The surface of the bacterial putative mRNA interferase YoeB covered by this antibody Fv is built from strands and their adjoining loops, with aromatic and aliphatic side chains lying among charged ones. All structures here are computed, as is every judgement of whether a mutation strengthens binding, weakens it or leaves it alone; nothing is measured.

YoeB sequence: MRSIAFNNRSFEEYEKLRRKNKTLHKKLLNLLIEMQRGKPWEGIGKPELLKGNYAGLWSRRISDRDRVIYRFDDKMIYIYAIGGHYDDR

Starting Fv: VH: QVQLVQSGAEVKKPGSSVKVSCKASGGTFTSHIMHWVRQAPGQGLEWIGRINPKDGTTNYNQKFKGRATITADKSTSTAYMELSSLRSEDTAVYYCARSRADDQAKFDYWGQGTLVTVSS VL: QIQLTQSPSSLSASVGDRVTITCSASSSVFNMYWYQQKPGKAPKAWIYYTSSLESGVPSRFSGSGSGTDYTLTISSLQPEDFATYYCQQFSPVLWTFGGGTKVEIK

Here is the predicted structure of the unmutated complex.
Amino acid sequence: MRSIAFNNRSFEEYEKLRRKNKTLHKKLLNLLIEMQRGKPWEGIGKPELLKGNYAGLWSRRISDRDRVIYRFDDKMIYIYAIGGHYDDR
Amino acid sequence: QVQLVQSGAEVKKPGSSVKVSCKASGGTFTSHIMHWVRQAPGQGLEWIGRINPKDGTTNYNQKFKGRATITADKSTSTAYMELSSLRSEDTAVYYCARSRADDQAKFDYWGQGTLVTVSS
Amino acid sequence: QIQLTQSPSSLSASVGDRVTITCSASSSVFNMYWYQQKPGKAPKAWIYYTSSLESGVPSRFSGSGSGTDYTLTISSLQPEDFATYYCQQFSPVLWTFGGGTKVEIK
């Protein structure tokens, strides 16, 4: 079962979501637990490999607008960003 | 066994272009990312750019803006890097290197390198 | 963009010496990757995920670090270890290398 790491940005975004949108935070927690127990490249939230400014990272949907941006290896899942701004490249 | 075999050394004049090839064998071409890295004589490694052969998407180091073009041919399992408007400081060994598409941070295999010499 | 600064740029050491190479990132990264390169040869993957050794890498090599500061250590230098070592990081959309550390015989 993989561990999860946040950077400063993604931890702040995690805490902001927890305080301000409990429904989306619960969906985020369900995604994180599934990624830890299973395969980070498949499952809920339509995992996809990103392009452009996020090339090399994966995305899963928390909602129509909001995503979790991550990568992984055999031991860890690394959370880079949480939010919904894919048009602000 | 994974192998990346590159095209032979080239001598070019300033202002011209060069296209280096990298043929992959012993693995699944479309499940990996092909990167290009160069090394000027006596210098360190410099990442140029990469391609995902599955969908043709590319990213480039800003330093090579407009000069580098990376392509791939799935039918031959071959990636290409073209560098235009060559200058003497582009003299270097050019490497292809690959990473797994699902774990792109690490370069697991490297080609033997292609020396490109730019001289007038 | 994240810059990697390797220290020292070169060093001379004797067989049996303990050697430590540092790699400092301009901002925090999750992991550091290390490559060994011998003259006239392509780089080889050496250490990945900061501390994991590639298959065939001798146990005298180790990697450690977190945040901005990472090290490669050779506990007892051997003749075959004289090479240049590069650190490398990934940040979206960039793969960047340190300037290299050349390890030479004294």

Numbering runs sequentially along each chain and follows no antibody scheme. Binder residues are marked heavy or light, and unmarked residues belong to YoeB.

## Light F30L

With light F30L, in CDR-L1, the modelled interface deteriorates sharply relative to the starting design. The phenylalanine lies across YoeB's A5, F6, N7, Y78 and Y80, whereas the leucine variant cannot be placed reliably on the target. Leucine is also hydrophobic, so its shorter, branched shape is probably a poor match for so broad a patch. The phenylalanine stays.

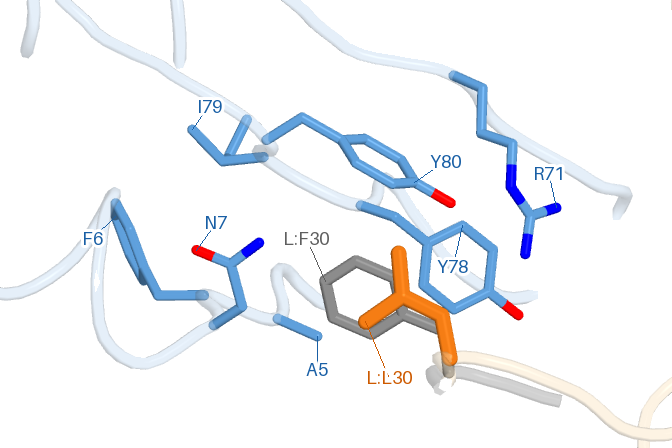
Light F30L laid onto the earlier pose beside A5, F6, N7, R71, Y78, I79 and Y80, with the old side chain gray, the new one orange and target residues blue. Here and below, any dashes link polar atoms that lie close in one sampled model; some don't hold up in repeat predictions, and the text doesn't count them.

## Heavy D102T

Heavy D102T, in CDR-H3, improves the modelled interface greatly. The aspartate rests against F72, and threonine keeps that contact while also reaching W41. A carboxylate is costly to strip of water beside aromatic rings, so the gain plausibly comes from removing the charge and offering a methyl group instead. This variant becomes the best design so far.

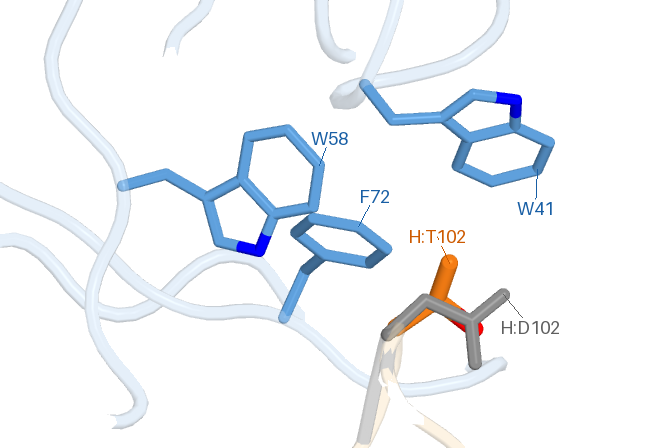
Heavy D102T with target residues W41, W58 and F72.

## Heavy A101V/light S52E

When heavy A101V in CDR-H3 is combined with light S52E in CDR-L2, the modelled interface deteriorates severely. The alanine only grazes L49 and W58, and the serine hydrogen-bonds to K75. Valine might seem to offer more packing and glutamate a salt bridge, but no dependable arrangement of the complex emerges. Neither mutation can be blamed separately, and neither is kept.

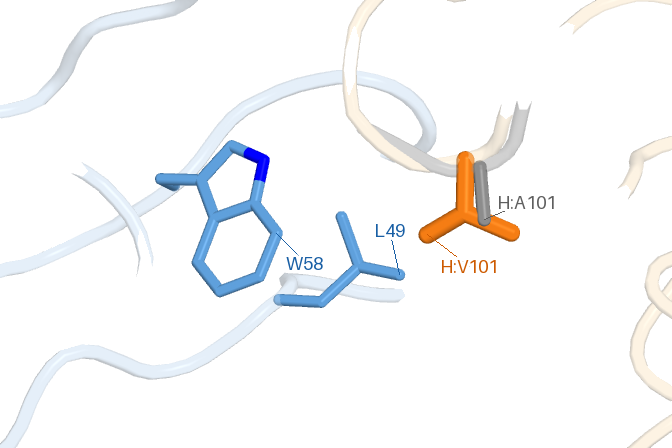
Heavy A101V, superimposed on the earlier pose, near target L49 and W58.

## Light F30L/light Y49W

A large deterioration of the modelled interface follows light F30L/light Y49W. In the best design so far, light F30 covers the patch around Y78 and Y80, while light Y49 of CDR-L2 leans on K75. The variant's position on YoeB is uncertain. The leucine is damaging by itself, and the larger ring of tryptophan evidently does not rescue it.

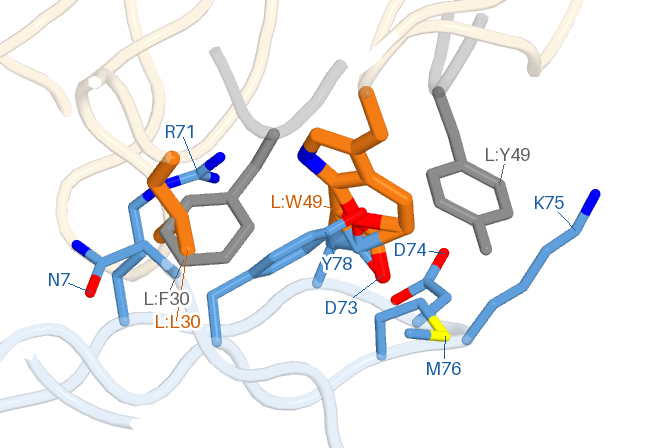
Light F30L/light Y49W with target N7, R71, D73, D74, K75, M76 and Y78.

## Heavy T57V/heavy T102F

The modelled interface deteriorates with heavy T57V/heavy T102F. In CDR-H2, valine lies against K51 as threonine does, though it lacks the hydroxyl. In CDR-H3, phenylalanine retains W41 and F72 and adds W58. The contacts alone do not explain the loss, which could stem from either mutation, and both threonines remain.

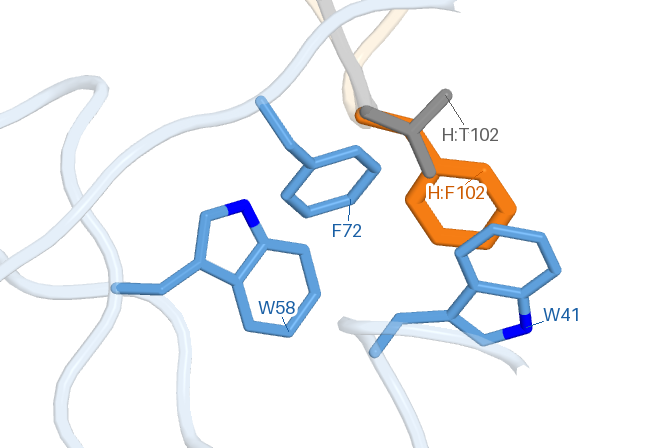
Heavy T102F among target residues W41, W58 and F72.

## Light F30M/light Y49H

Light F30M/light Y49H causes the modelled interface to deteriorate. Methionine touches the same residues as the phenylalanine it replaces. Histidine keeps the contact with K75, adds M76 and hydrogen-bonds to Y78. Nearby, light Y33 gains a hydrogen bond to R71, and light Y48 both bonds to and rests on D74.

These additions bring no net benefit, and the pair is dropped. A long, flexible methionine may span the patch without matching a flat ring, although the histidine could also be responsible.

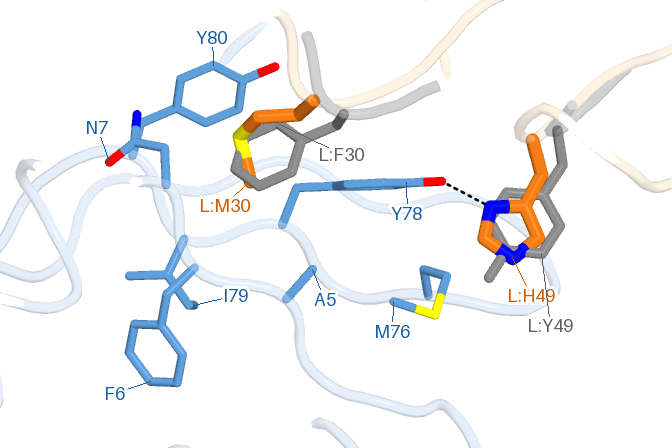
Light F30M/light Y49H with target A5, F6, N7, M76, Y78, I79 and Y80.

## Heavy D103M/light S52E

With heavy D103M/light S52E, the modelled interface deteriorates steeply. Before the change, heavy D103 of CDR-H3 sits against D73 and light S52 bonds to K75; afterwards there is no trustworthy binding geometry. Both variants carrying light S52E fare badly, which casts suspicion on the glutamate without isolating its effect.

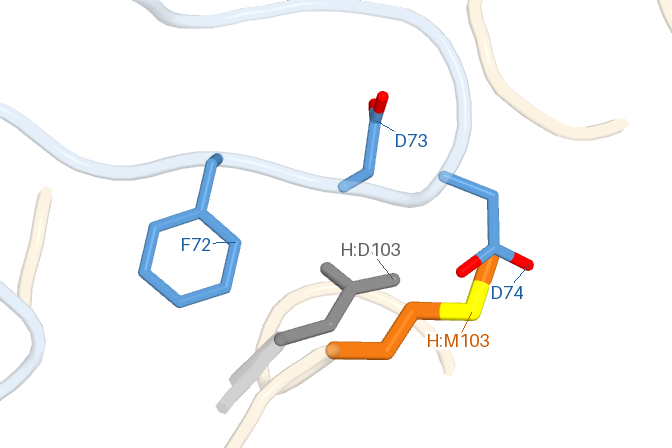
Heavy D103M, laid onto the earlier pose, beside target F72, D73 and D74.

## Heavy R50M/light F30G

Heavy R50M/light F30G brings a severe deterioration of the modelled interface. The CDR-H2 arginine merely brushes A55 and G56, whereas light F30 makes broad contact. The variant has no well-defined placement. Removing the whole phenylalanine side chain is the likelier cause, given the result with leucine, but loss of the arginine may contribute.

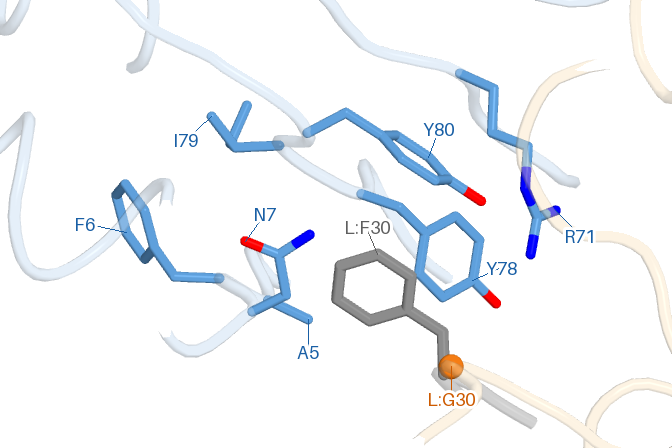
Light F30G, superimposed on the earlier pose, with target A5, F6, N7, R71, Y78, I79 and Y80.

## Heavy I33Y/heavy T57G

The modelled interface deteriorates greatly under heavy I33Y/heavy T57G. Heavy I33, in CDR-H1, has no persistent contact with YoeB, and heavy T57 touches K51. The new complex is too uncertain for contacts to be read. Tyrosine might crowd the neighbouring antibody loops, or glycine might loosen CDR-H2, but the two effects cannot be separated.

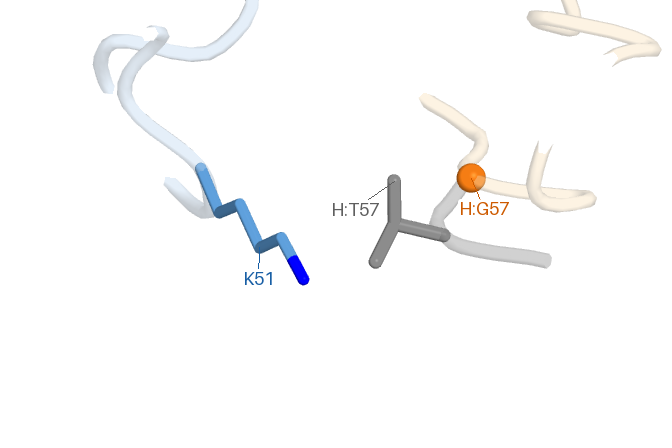
Heavy T57G next to target K51.

## Light F30L/light P92F

Pairing light F30L with light P92F makes the modelled interface deteriorate sharply. Light P92, in CDR-L3, rests on L57 and Y80, sharing the latter with light F30, so the mutations disturb adjoining parts of one hydrophobic surface. No credible docking results. Because the leucine alone could account for this, the variant says little about the proline.

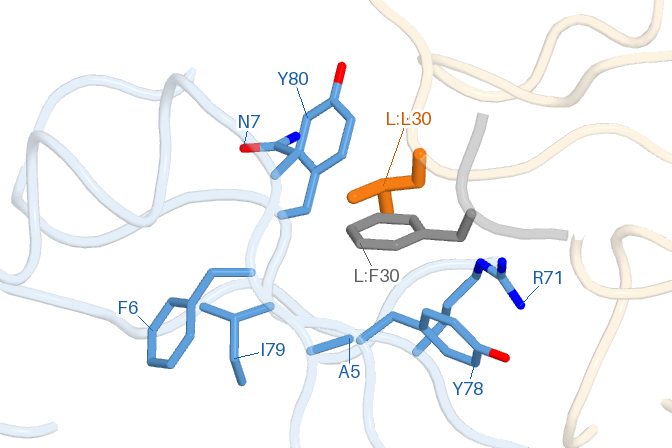
Light F30L with target A5, F6, N7, R71, Y78, I79 and Y80.

## Light N31D

After the single CDR-L1 mutation light N31D, the modelled interface deteriorates greatly. Asparagine lies against Y78 and hydrogen-bonds to it. Aspartate instead forms a salt bridge with R71, but comes close to the negative charge of D73. Contacts also disappear between heavy T57 and K51, heavy T102 and W41, and light Y49 and K75. Repulsion and the loss of Y78 probably outweigh the ion pair, perhaps by shifting the whole Fv. The asparagine is retained.

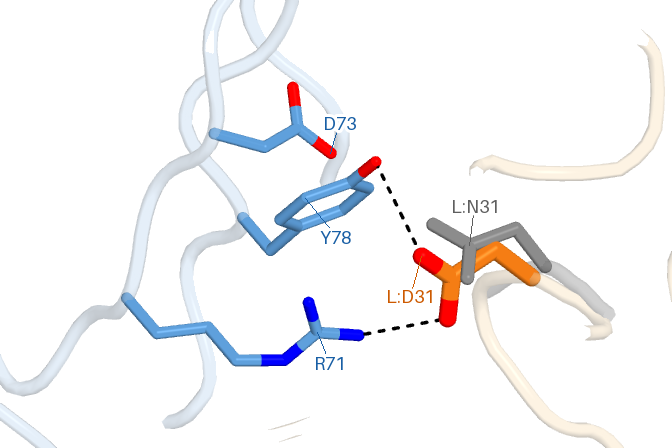
Light N31D with target R71, D73 and Y78.

## Heavy T102M/light V93G

The modelled interface improves with heavy T102M/light V93G. Methionine preserves the packing against W41 and F72, and its backbone hydrogen-bonds to W58. In CDR-L3, valine's packing on A55 gives way to a hydrogen bond between the glycine and A55 backbones. Heavy D103 gains a salt bridge with R71, while light Y49 leaves K75.

Methionine may mould itself to the aromatic residues, and glycine may let the main chain approach more closely. Neither can be credited alone, and both are carried forward.

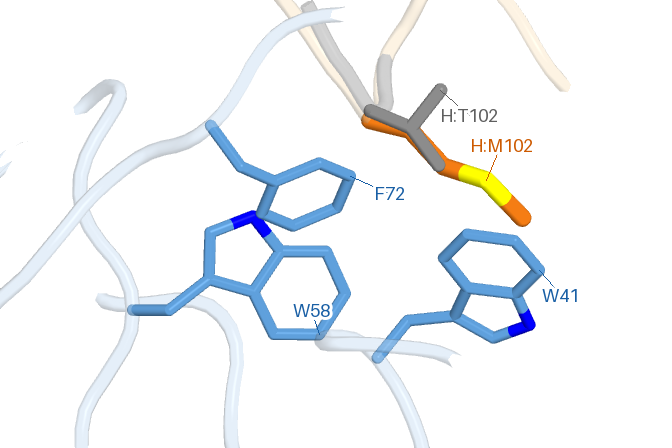
Heavy T102M with target W41, W58 and F72.

## Heavy T57D/light G93E

Heavy T57D/light G93E leads to a large deterioration of the modelled interface. In the best design so far, heavy T57 touches K51 and light G93 makes its backbone bond with A55. The variant finds no reliable seat on YoeB. Glutamate may not fit where the backbones meet, although this pair alone cannot distinguish that from an effect of the aspartate.

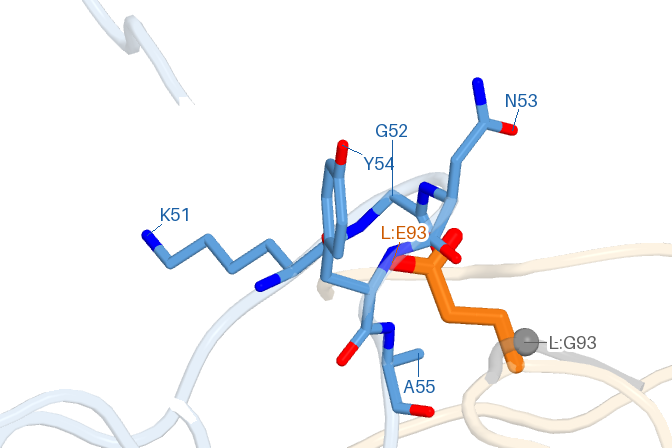
Light G93E, laid onto the earlier pose, beside target K51, G52, N53, Y54 and A55.

## Heavy T57D/light N31T

Heavy T57D/light N31T improves the modelled interface. Aspartate stays against K51 and adds a hydrogen bond to the backbone of G52. Light T31 exchanges asparagine's hydrogen bond to Y78 for one to R71, while lying against Y78. Heavy R50 and light W95 settle onto A55, and the salt bridge from heavy D103 to R71 is lost.

Threonine plausibly suits its site because it engages R71 without bringing a negative charge near D73. Both mutations are kept, though their shares in the gain are unknown. The tolerance of heavy D57 here points to light G93E as the likelier liability in the preceding variant.

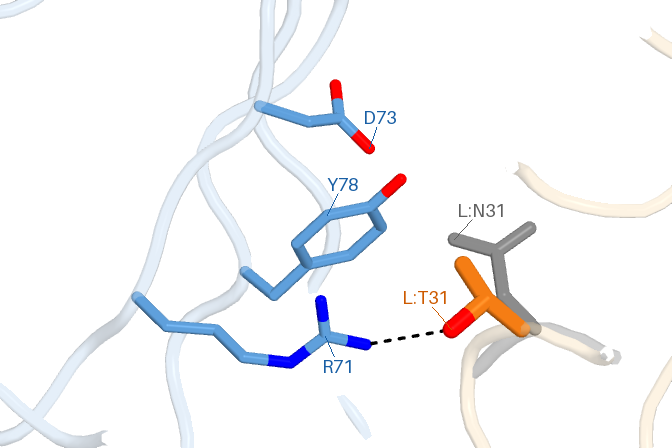
Light N31T with target R71, D73 and Y78.

## Heavy D57Y

With heavy D57Y, the modelled interface deteriorates. Tyrosine retains the K51 contact and the hydrogen bond to the G52 backbone, and also lies against G52. Heavy N59 gains a bond to that backbone and light Y49 returns to K75, but heavy R50 and light W95 both lose A55. A small, negative side chain may better suit the neighbourhood of K51, while a bulky ring may tilt the Fv away from A55. The aspartate stays.

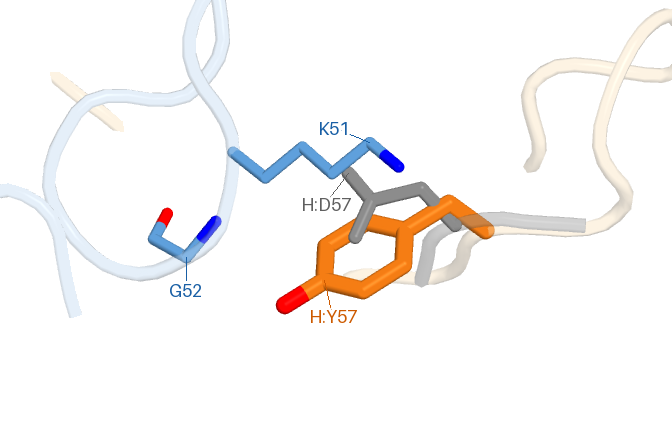
Heavy D57Y with target K51 and G52.

## The design and its target

The best design overall comes from the heavy T57D/light N31T variant. It differs from the start by heavy T57D/heavy D102M/light N31T/light V93G, and its modelled interface is greatly improved and confidently predicted.

Its sequence: VH: QVQLVQSGAEVKKPGSSVKVSCKASGGTFTSHIMHWVRQAPGQGLEWIGRINPKDGDTNYNQKFKGRATITADKSTSTAYMELSSLRSEDTAVYYCARSRAMDQAKFDYWGQGTLVTVSS VL: QIQLTQSPSSLSASVGDRVTITCSASSSVFTMYWYQQKPGKAPKAWIYYTSSLESGVPSRFSGSGSGTDYTLTISSLQPEDFATYYCQQFSPGLWTFGGGTKVEIK

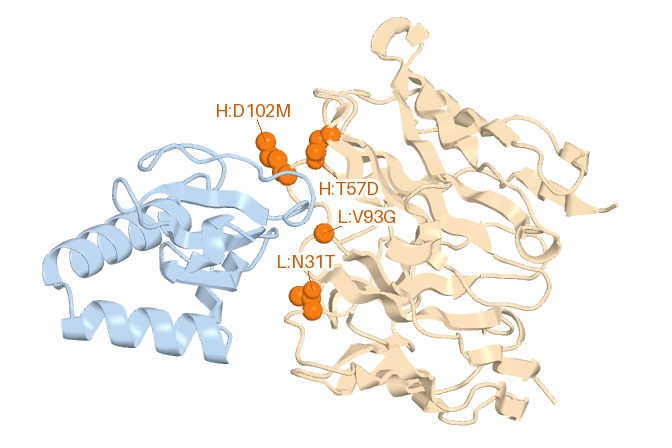
The whole final complex, with YoeB pale blue, the Fv pale orange and the side chains that differ from the start shown as orange spheres.

The predictions favor a binder that covers two largely hydrophobic areas of YoeB. The patch around F6, Y78 and Y80 is best served by phenylalanine at light 30, with light F90 and light P92 continuing the packing over L57. The aromatic group of W41, W58 and F72 prefers an uncharged residue at heavy 102: threonine does far better than aspartate, and methionine does better still when accompanied by glycine at light 93, whose backbone bonds to A55.

Around these areas, the favored side chains are small and polar: aspartate at heavy 57 beside K51 and G52, threonine at light 31 between R71 and Y78, and serine at light 52 facing K75. Heavy D55 supplies a salt bridge to K51, though no variant tests it.

The predictions argue most directly against leucine at light 30, aspartate at light 31 or heavy 102, and tyrosine at heavy 57. Other replacements of light F30, and glutamate at light 52 or light 93, are suspect on the evidence of paired mutations only. Bulk or charge added for the sake of one extra contact is best avoided where it disturbs the fit of the rest.